# Minibinder design against a putative prophage protein from Bartonella

The site on this putative Bartonella prophage protein poses a problem of mixed chemistry. Its helices present aliphatic and aromatic side chains alongside acidic and basic ones, so a binder has to cover nonpolar surface while leaving charged groups access to water or to a partner. The starting design was a three-helix minibinder of 76 residues.

Target sequence: MGHKVLKILDEKATKEELSTMFQLLSGALKHQSTADAKATAAAYLLSLDGISHWALKTATRDIMRGKAEGLSRTFMPSAPELYAYCDKLERDIRGCVEYVFKALEKPEAVS

Starting binder sequence: SVEDYSPEEKRRIKFELFKQLFRDIIGLLRGEPPGEITEEEEREIERFIEERISQAEDVSIEDLEEKLEIVRRRLS

This is the structural model for those sequences.
């Protein structure tokens, strides 16, 4: 049971998913910069590498609905801002999952 | 209030809180709106907790409620 839940958080976003997210957000929000589109997309792929599929999907939905606290409702978040938002989502939920598992899997008999 | 419950009542409350936590965490991680867990999954969760709940005697109900609030904040 518990390992199945943690597996969901360990499933990383694919390059395709990151590209899809970039396309969706870029079409829905204004950009603060006119930087080259290839370079901008590369920055997002680099910055978000290792983020879970769940965190990416959740953040994208929050942003598209204007419900992402701390992020602009008008401008596309920068790659670092998006990473920080995704990272916080993962840390909060992982902390809850790990607490629940630890509470049910008591300390080792050795101690 | 929680202080007035017998040890058996506290265990039942914890059992339900753990079950709600697992249900809500799984629903949240699937993303959308919180998916209904299948009956098979619900039974699997209940067995997992039942086998281990005696090990959670020191876990406070307040701490479990706090974690549930964190999860539910994401659901709304």
């Amino acid at each position: 049971m518990g390992h199945k839940v943690l597996k969901i958080l360990d499933e990383k976003a694919t390059k395709e998913e990151l590209s899809t997210m970039f396309q969706l957000l870029s079409g829905a929000l204004k950009h603060q910069s006119t930087a080259d589109a290839k370079a901008t997309a590369a920055a997002y792929l680099l910055s978000l590498d290792g983020i879970s599929h769940w965190a990416l999907k959740t953040a994208t939905r929050d942003i598209m609905r204007g419900k992402a606290e701390g992020l602009s409702r008008t401008f596309m978040p920068s790659a670092p801002e998006l990473y920080a938002y995704c990272d916080k989502l993962e840390r909060d939920i992982r902390g809850c999952v790990e607490y629940v598992f630890k509470a049910l899997e008591k300390p080792e008999a050795v101690s | 209030s929680v202080e007035d419950y017998s040890p058996e009542e506290k265990r039942r409350i914890k059992f339900e809180l753990f079950k709600q936590l697992f249900r809500d965490i799984i629903g949240l991680l699937r993303g959308e709106p919180p998916g209904e867990i299948t009956e098979e999954e619900e039974r699997e969760i209940e067995r997992f907790i039942e086998e281990r709940i005696s090990q959670a005697e020191d876990v406070s109900i307040e701490d479990l409620e706090e974690k549930l609030e964190i999860v539910r904040r994401r659901l709304s």

All structures and binding effects described here were computed, and none was measured. A script chose the mutations, and each variant was built from and compared with the current lead, the best design up to that point.

## 1. L21I, F22K and A56W

The binder's Leu21 and Phe22, in helix 1, both rested on target Val100, and Phe22 also reached Met1, Phe101 and Leu104. Binder Ala56, in helix 2, grazed target Ala103 and Leu104. With L21I, F22K and A56W in place, predicted binding fell sharply.

No reliable bound arrangement emerged. A lysine charge on a nonpolar patch was a plausible cause, though the branched isoleucine or bulky tryptophan could also have interfered.

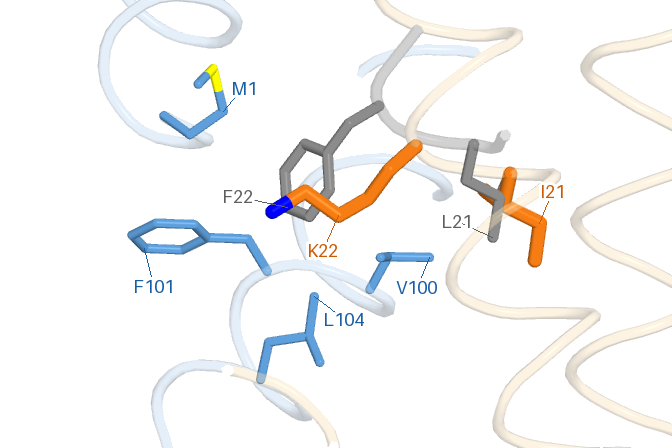
F22K and L21I near target Met1, Val100, Phe101 and Leu104, with old side chains in gray, new ones in orange and target residues in blue. In every panel, a dashed line is a polar contact in that particular model; a bond that most other predictions lack is treated as absent in the text.

## 2. E44Y and V71T

Binder Glu44, in helix 2, lay against target Met1, and binder Val71, in helix 3, against target Cys96. E44Y and V71T left the predicted hold on the target about as it was, and neither was kept.

Both new residues retained those partners. Binder Ile25 gained contact with target Cys96, while binder Leu28 lost its packing on target Trp54. Threonine is nearly the shape of valine, which probably made that exchange easy to accommodate.

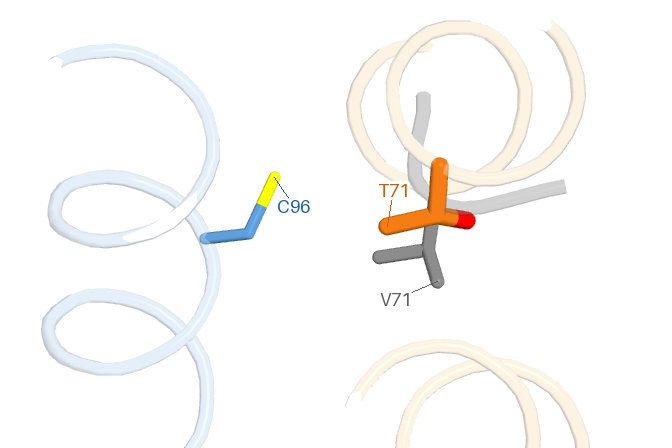
V71T beside target Cys96.

## 3. R52G and D63Y

The binder's Arg52, in helix 2, packed against target Leu104, while its Asp63, in helix 3, only brushed target Tyr99. In silico, the affinity of the R52G and D63Y variant declined relative to the current lead.

Tyr63 settled onto target Tyr99, but Gly52 hardly reached Leu104. Binder Phe22, Val59 and Lys67 also lost contact with target Met1, Ala103 and Tyr99, respectively. Glycine removes side-chain packing and tends to destabilize helices, which may have outweighed the new aromatic contact.

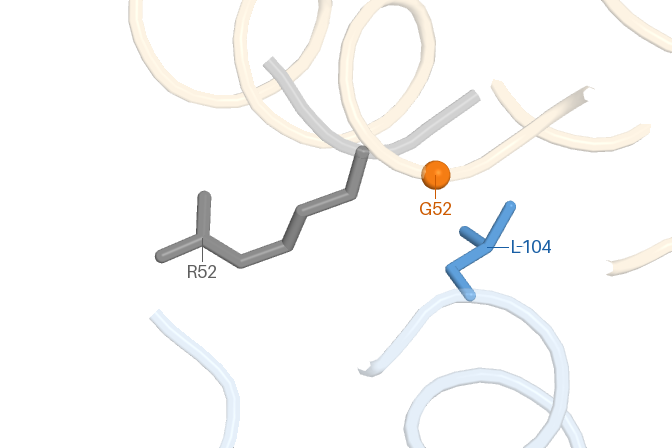
R52G beside target Leu104.

## 4. L64Y and R74V

In binder helix 3, Leu64 skimmed target Tyr99, and Arg74 formed a salt bridge with target Asp62 while lying against Leu89. Together, L64Y and R74V were predicted to be highly unfavorable for binding.

The variant had no dependable pose. Valine lacks arginine's reach and charge and could not have formed the salt bridge, but crowding by the new tyrosine was another possible cause.

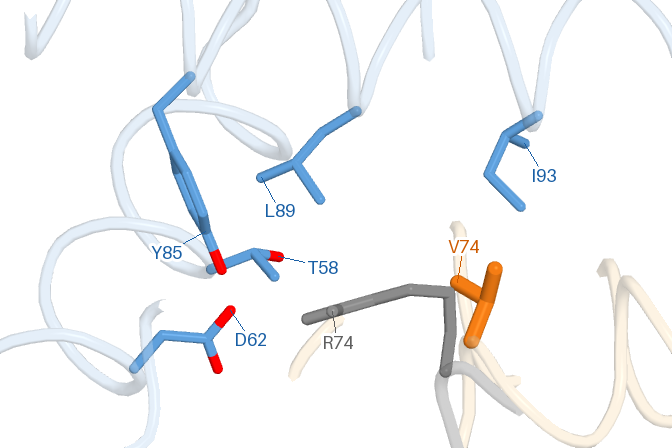
R74V, with the variant overlaid on the earlier design's pose, near target Asp62, Tyr85 and Leu89.

## 5. F48M and R74K

F48M replaced a ring in binder helix 2 that covered target Met1 and Leu104, and R74K replaced the arginine paired with target Asp62. Against the target, this form was predicted to perform on a par with the current lead and was not kept.

Binder Met48 touched target Met1 and Phe101, while binder Phe22 lost Met1. Binder Lys74 stayed on target Leu89 and formed its salt bridge with Asp92 instead. A long, basic side chain could apparently use either nearby acid.

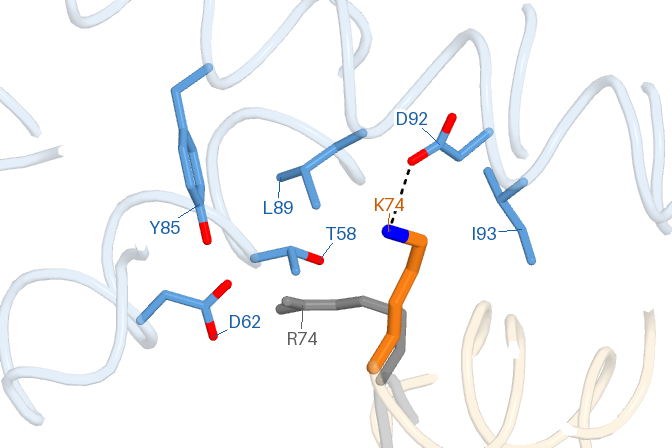
R74K among target Asp62, Leu89 and Asp92.

## 6. I25A, R52N and A56L

Binder Ile25, in helix 1, sat on target Val97. Binder Arg52 rested on target Leu104, which binder Ala56 approached only lightly. I25A, R52N and A56L were predicted to render the binder far less potent at binding the target.

No credible complex was obtained. Shortening positions 25 and 52 probably removed nonpolar packing, and leucine may have been too large at 56, but these effects could not be separated.

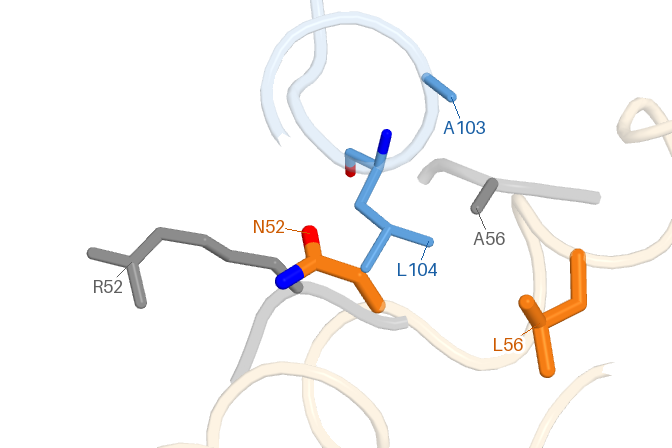
R52N and A56L near target Ala103 and Leu104.

## 7. E32G and R52W

Binder Glu32, in the loop after helix 1, had only marginal contact with target Arg61, whereas binder Arg52 leaned on target Leu104. With E32G and R52W in place, computed binding dropped steeply.

The binder's placement became uncertain. A rigid indole may have fitted poorly where a flexible arginine had lain, and glycine may have loosened the loop.

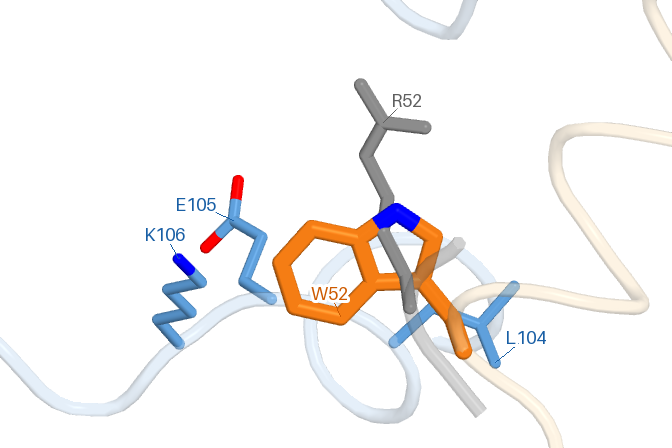
R52W near target Leu104, Glu105 and Lys106.

## 8. T38S, E41D and Q55H

Neither Thr38, in a binder loop, nor Glu41, in binder helix 2, touched the target consistently. Binder Gln55, later in that helix, packed against target Lys106 and hydrogen-bonded to its backbone. T38S, E41D and Q55H left the predicted hold tighter, and this variant became the current lead.

His55 hydrogen-bonded to the backbone of target Leu104 and lay against Leu104 and Lys106. Binder Ile25 picked up target Cys96, and binder Arg30 picked up target Ile8. Because Ser38 and Asp41 still made no lasting contact, the histidine ring was the likeliest contributor, although it was not tested alone.

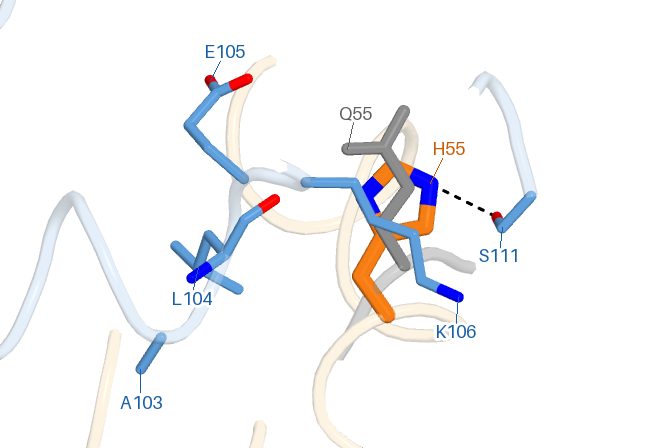
Q55H beside target Leu104, Glu105 and Lys106.

## 9. L21I, F22E and K67F

In the new lead, binder Leu21 touched target Val100, and binder Phe22 covered Val100, Phe101 and Leu104. Binder Lys67, in helix 3, lay across target Cys96 and Tyr99. In silico, the affinity of the L21I, F22E and K67F variant fell far below that of the current lead.

No trustworthy pose was found. As in variant 1, burying a charge at position 22 was a likely penalty. Both variants also carried L21I, however, and K67F added further uncertainty here.

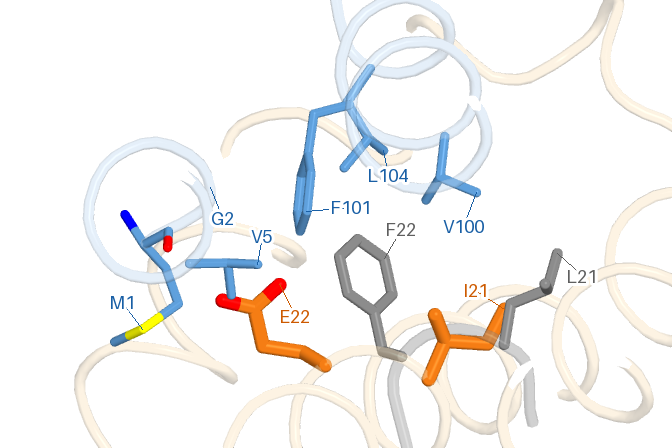
F22E and L21I near target Val100, Phe101 and Leu104.

## 10. L21Y and F48M

Binder Leu21 rested on target Val100, and binder Phe48 now spanned target Met1, Phe101 and Leu104. The combination of L21Y and F48M was predicted to be unfavorable for binding.

Tyr21 kept target Val100 and added packing and a backbone hydrogen bond at Cys96. Met48 did not reach target Leu104. Binder Leu29 gained target Val5, but binder Ile25, Arg30 and His55 lost their packing on target Cys96, Ile8 and Leu104, respectively. Since F48M had been tolerated in variant 5, the larger tyrosine was the more likely culprit, perhaps by displacing its neighbors.

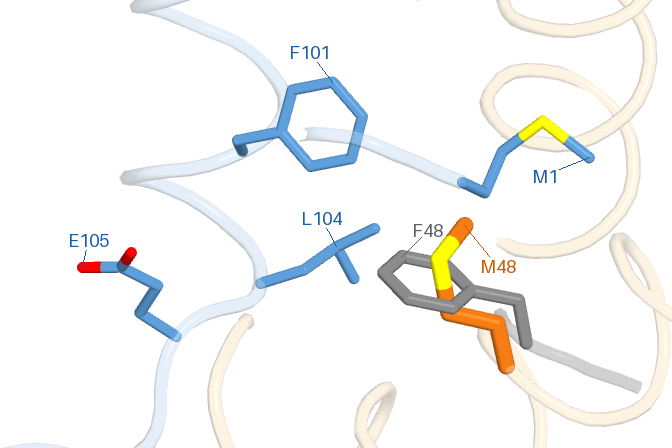
F48M near target Met1, Phe101 and Leu104.

## 11. R52M and V59W

Binder Arg52 contacted target Leu104, and binder Val59, in the loop between helices 2 and 3, contacted target Ala103. The form carrying R52M and V59W was predicted to perform much worse than the current lead.

The complex could not be modelled with confidence. Tryptophan may have overfilled the space at 59. Methionine preserves much of arginine's length, so the loss of its charged tip may also have mattered.

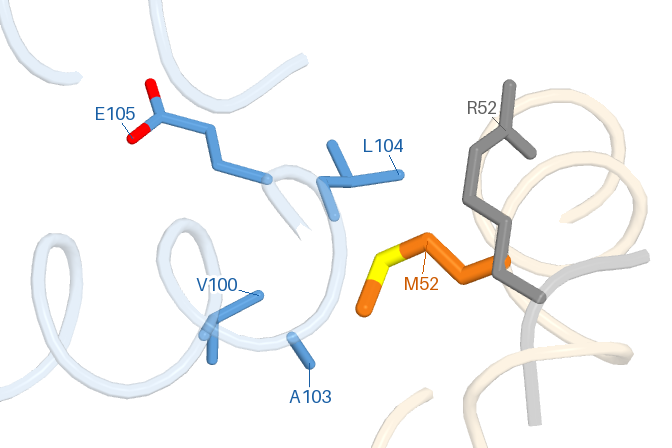
R52M near target Ala103, Leu104 and Glu105.

## 12. R74F and S76D

In this lead, binder Arg74 packed on target Leu89, and the binder's terminal Ser76 just grazed target Lys67. R74F and S76D were predicted to make the binder less potent at binding the target.

Phe74 touched target Leu89 and Ile93, and Asp76 made a backbone hydrogen bond with target Lys67, while binder Arg30 lost target Ile8. These contacts did not readily explain the decline. One possibility was that an uncharged ring suited the neighboring target Asp62 and Asp92 less well than a basic side chain.

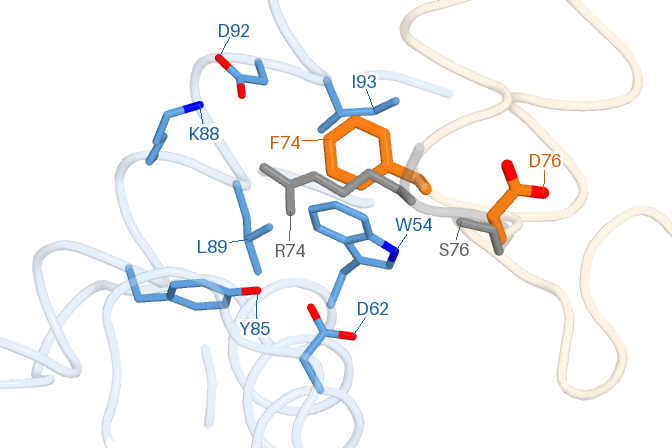
R74F and S76D, with target residues including Asp62, Leu89, Asp92 and Ile93.

## 13. F22M and F48L

Binder Phe22 and Phe48 shared target Phe101 and Leu104, with Phe22 also on Val100 and Phe48 on Met1. With F22M and F48L in place, predicted binding rose, and this variant became the current lead.

Met22 retained target Val100 and Phe101, Leu48 retained only Phe101, and binder His55 lost its packing on target Leu104. The contacts thinned, so they did not account for the gain. Smaller nonpolar side chains may have let the helices seat with less strain.

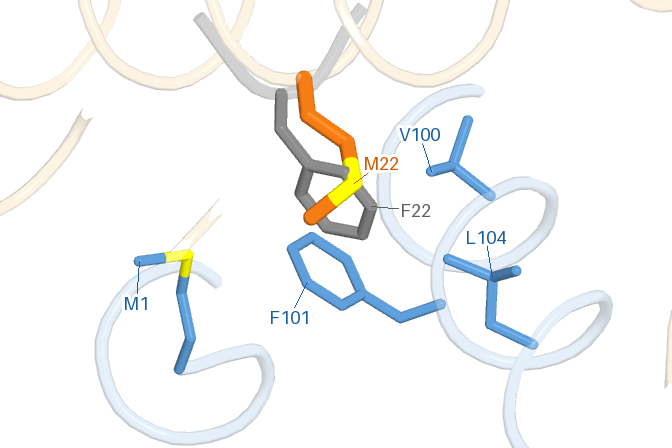
F22M near target Val100, Phe101 and Leu104.

## 14. H55F and L64V

Binder His55 now hydrogen-bonded to the backbone of target Leu104 and Lys106 and packed against Lys106. Binder Leu64 scarcely met target Tyr99. H55F and L64V tightened the predicted hold on the target, making this variant the current lead.

Phe55 gave up the hydrogen bonds but lay along target Leu104, Glu105, Lys106 and Pro107, while Val64 remained marginal. Binder Ile25 gained target Val100, binder Leu48 moved from target Phe101 to Met1, and binder Ile45 lost Met1. Broader ring packing plausibly drove the improvement, though L64V could have contributed.

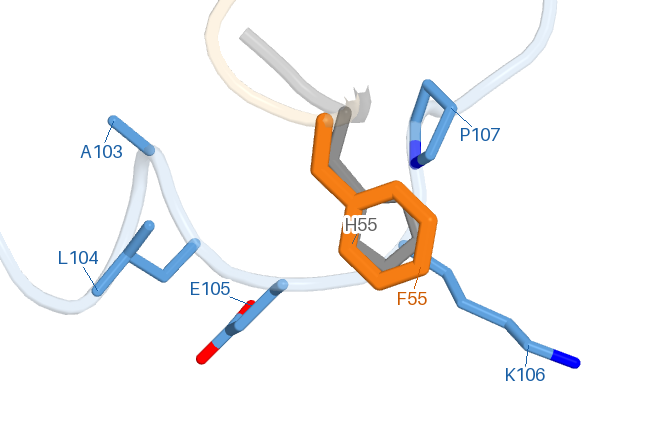
H55F along target Leu104, Glu105, Lys106 and Pro107.

## 15. R52F and S60A

Binder Arg52 still lay on target Leu104, and Ser60, in the binder loop after helix 2, lightly touched target Tyr99. In silico, the affinity of the R52F and S60A variant declined steeply relative to the current lead.

Both new residues kept those contacts, but binder Val59 and Asp63 lost target Tyr99, and binder Leu29 lost target Leu9. Touching Leu104 was evidently not enough. Arginine's charge or flexibility may have been important, or serine may have supported the loop.

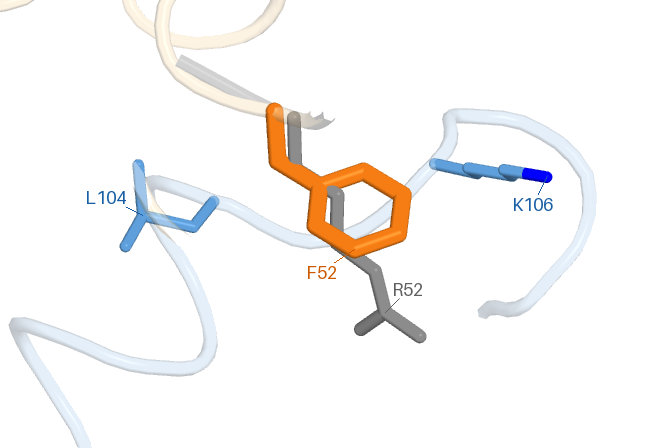
R52F near target Leu104 and Lys106.

## 16. I53Y and I70V

Binder Ile53, in helix 2, hardly touched target Leu104, while binder Ile70, in helix 3, packed against target Asp92 and Cys96. I53Y and I70V were predicted to be roughly neutral for binding and were not kept.

Tyr53 remained peripheral, and Val70 preserved both partners, suggesting that the extra carbon of isoleucine added little.

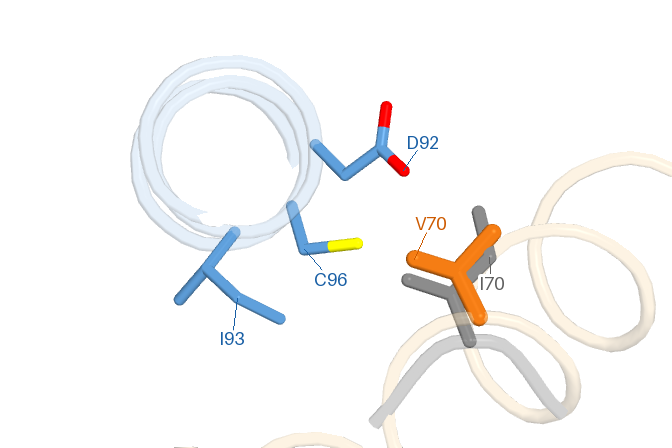
I70V near target Asp92, Ile93 and Cys96.

## The resulting design

Variant 14 was the best overall, with a confidently modelled interface and predicted binding far better than that of the starting design. It carried F22M, T38S, E41D, F48L, Q55F (by way of histidine) and L64V.

Final binder sequence: SVEDYSPEEKRRIKFELFKQLMRDIIGLLRGEPPGEISEEDEREIERLIEERISFAEDVSIEDVEEKLEIVRRRLS

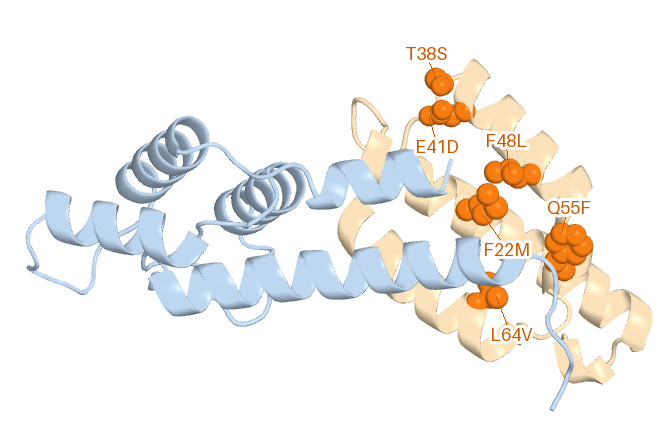
The whole final complex, with the target in pale blue, the binder in pale orange and side chains that differ from the start as orange spheres.

## What the predictions favor at this site

The predictions favored a nonpolar face on binder helix 1. Phe18, Leu21, Met22 and Ile25 together covered the target helix from Cys96 to Leu104. Binder Leu28 and Leu29 met target Trp54 and Ile93, with Leu28 making a backbone hydrogen bond to Trp54 and Leu29 also reaching Val5, Ile8 and Leu9. Medium-sized hydrophobic side chains at binder positions 22 and 48 were preferred to the pair of phenylalanines, and a ring at 55 suited the target stretch from Leu104 to Pro107.

They also favored keeping binder Arg52 against target Leu104, since every variant that replaced it lost predicted affinity. Binder position 74 appeared to need a long, basic side chain that could lie on target Leu89 and reach Asp62 or Asp92. Conservative changes were tolerated at binder positions 70 and 71, beside target Cys96.

Changes to avoid, by these predictions, included a charge at binder position 22, replacement of Leu21, truncation of Ile25, and large side chains at 56, 59 or 64. Every variant carried several mutations, so these position-level preferences remain inferences.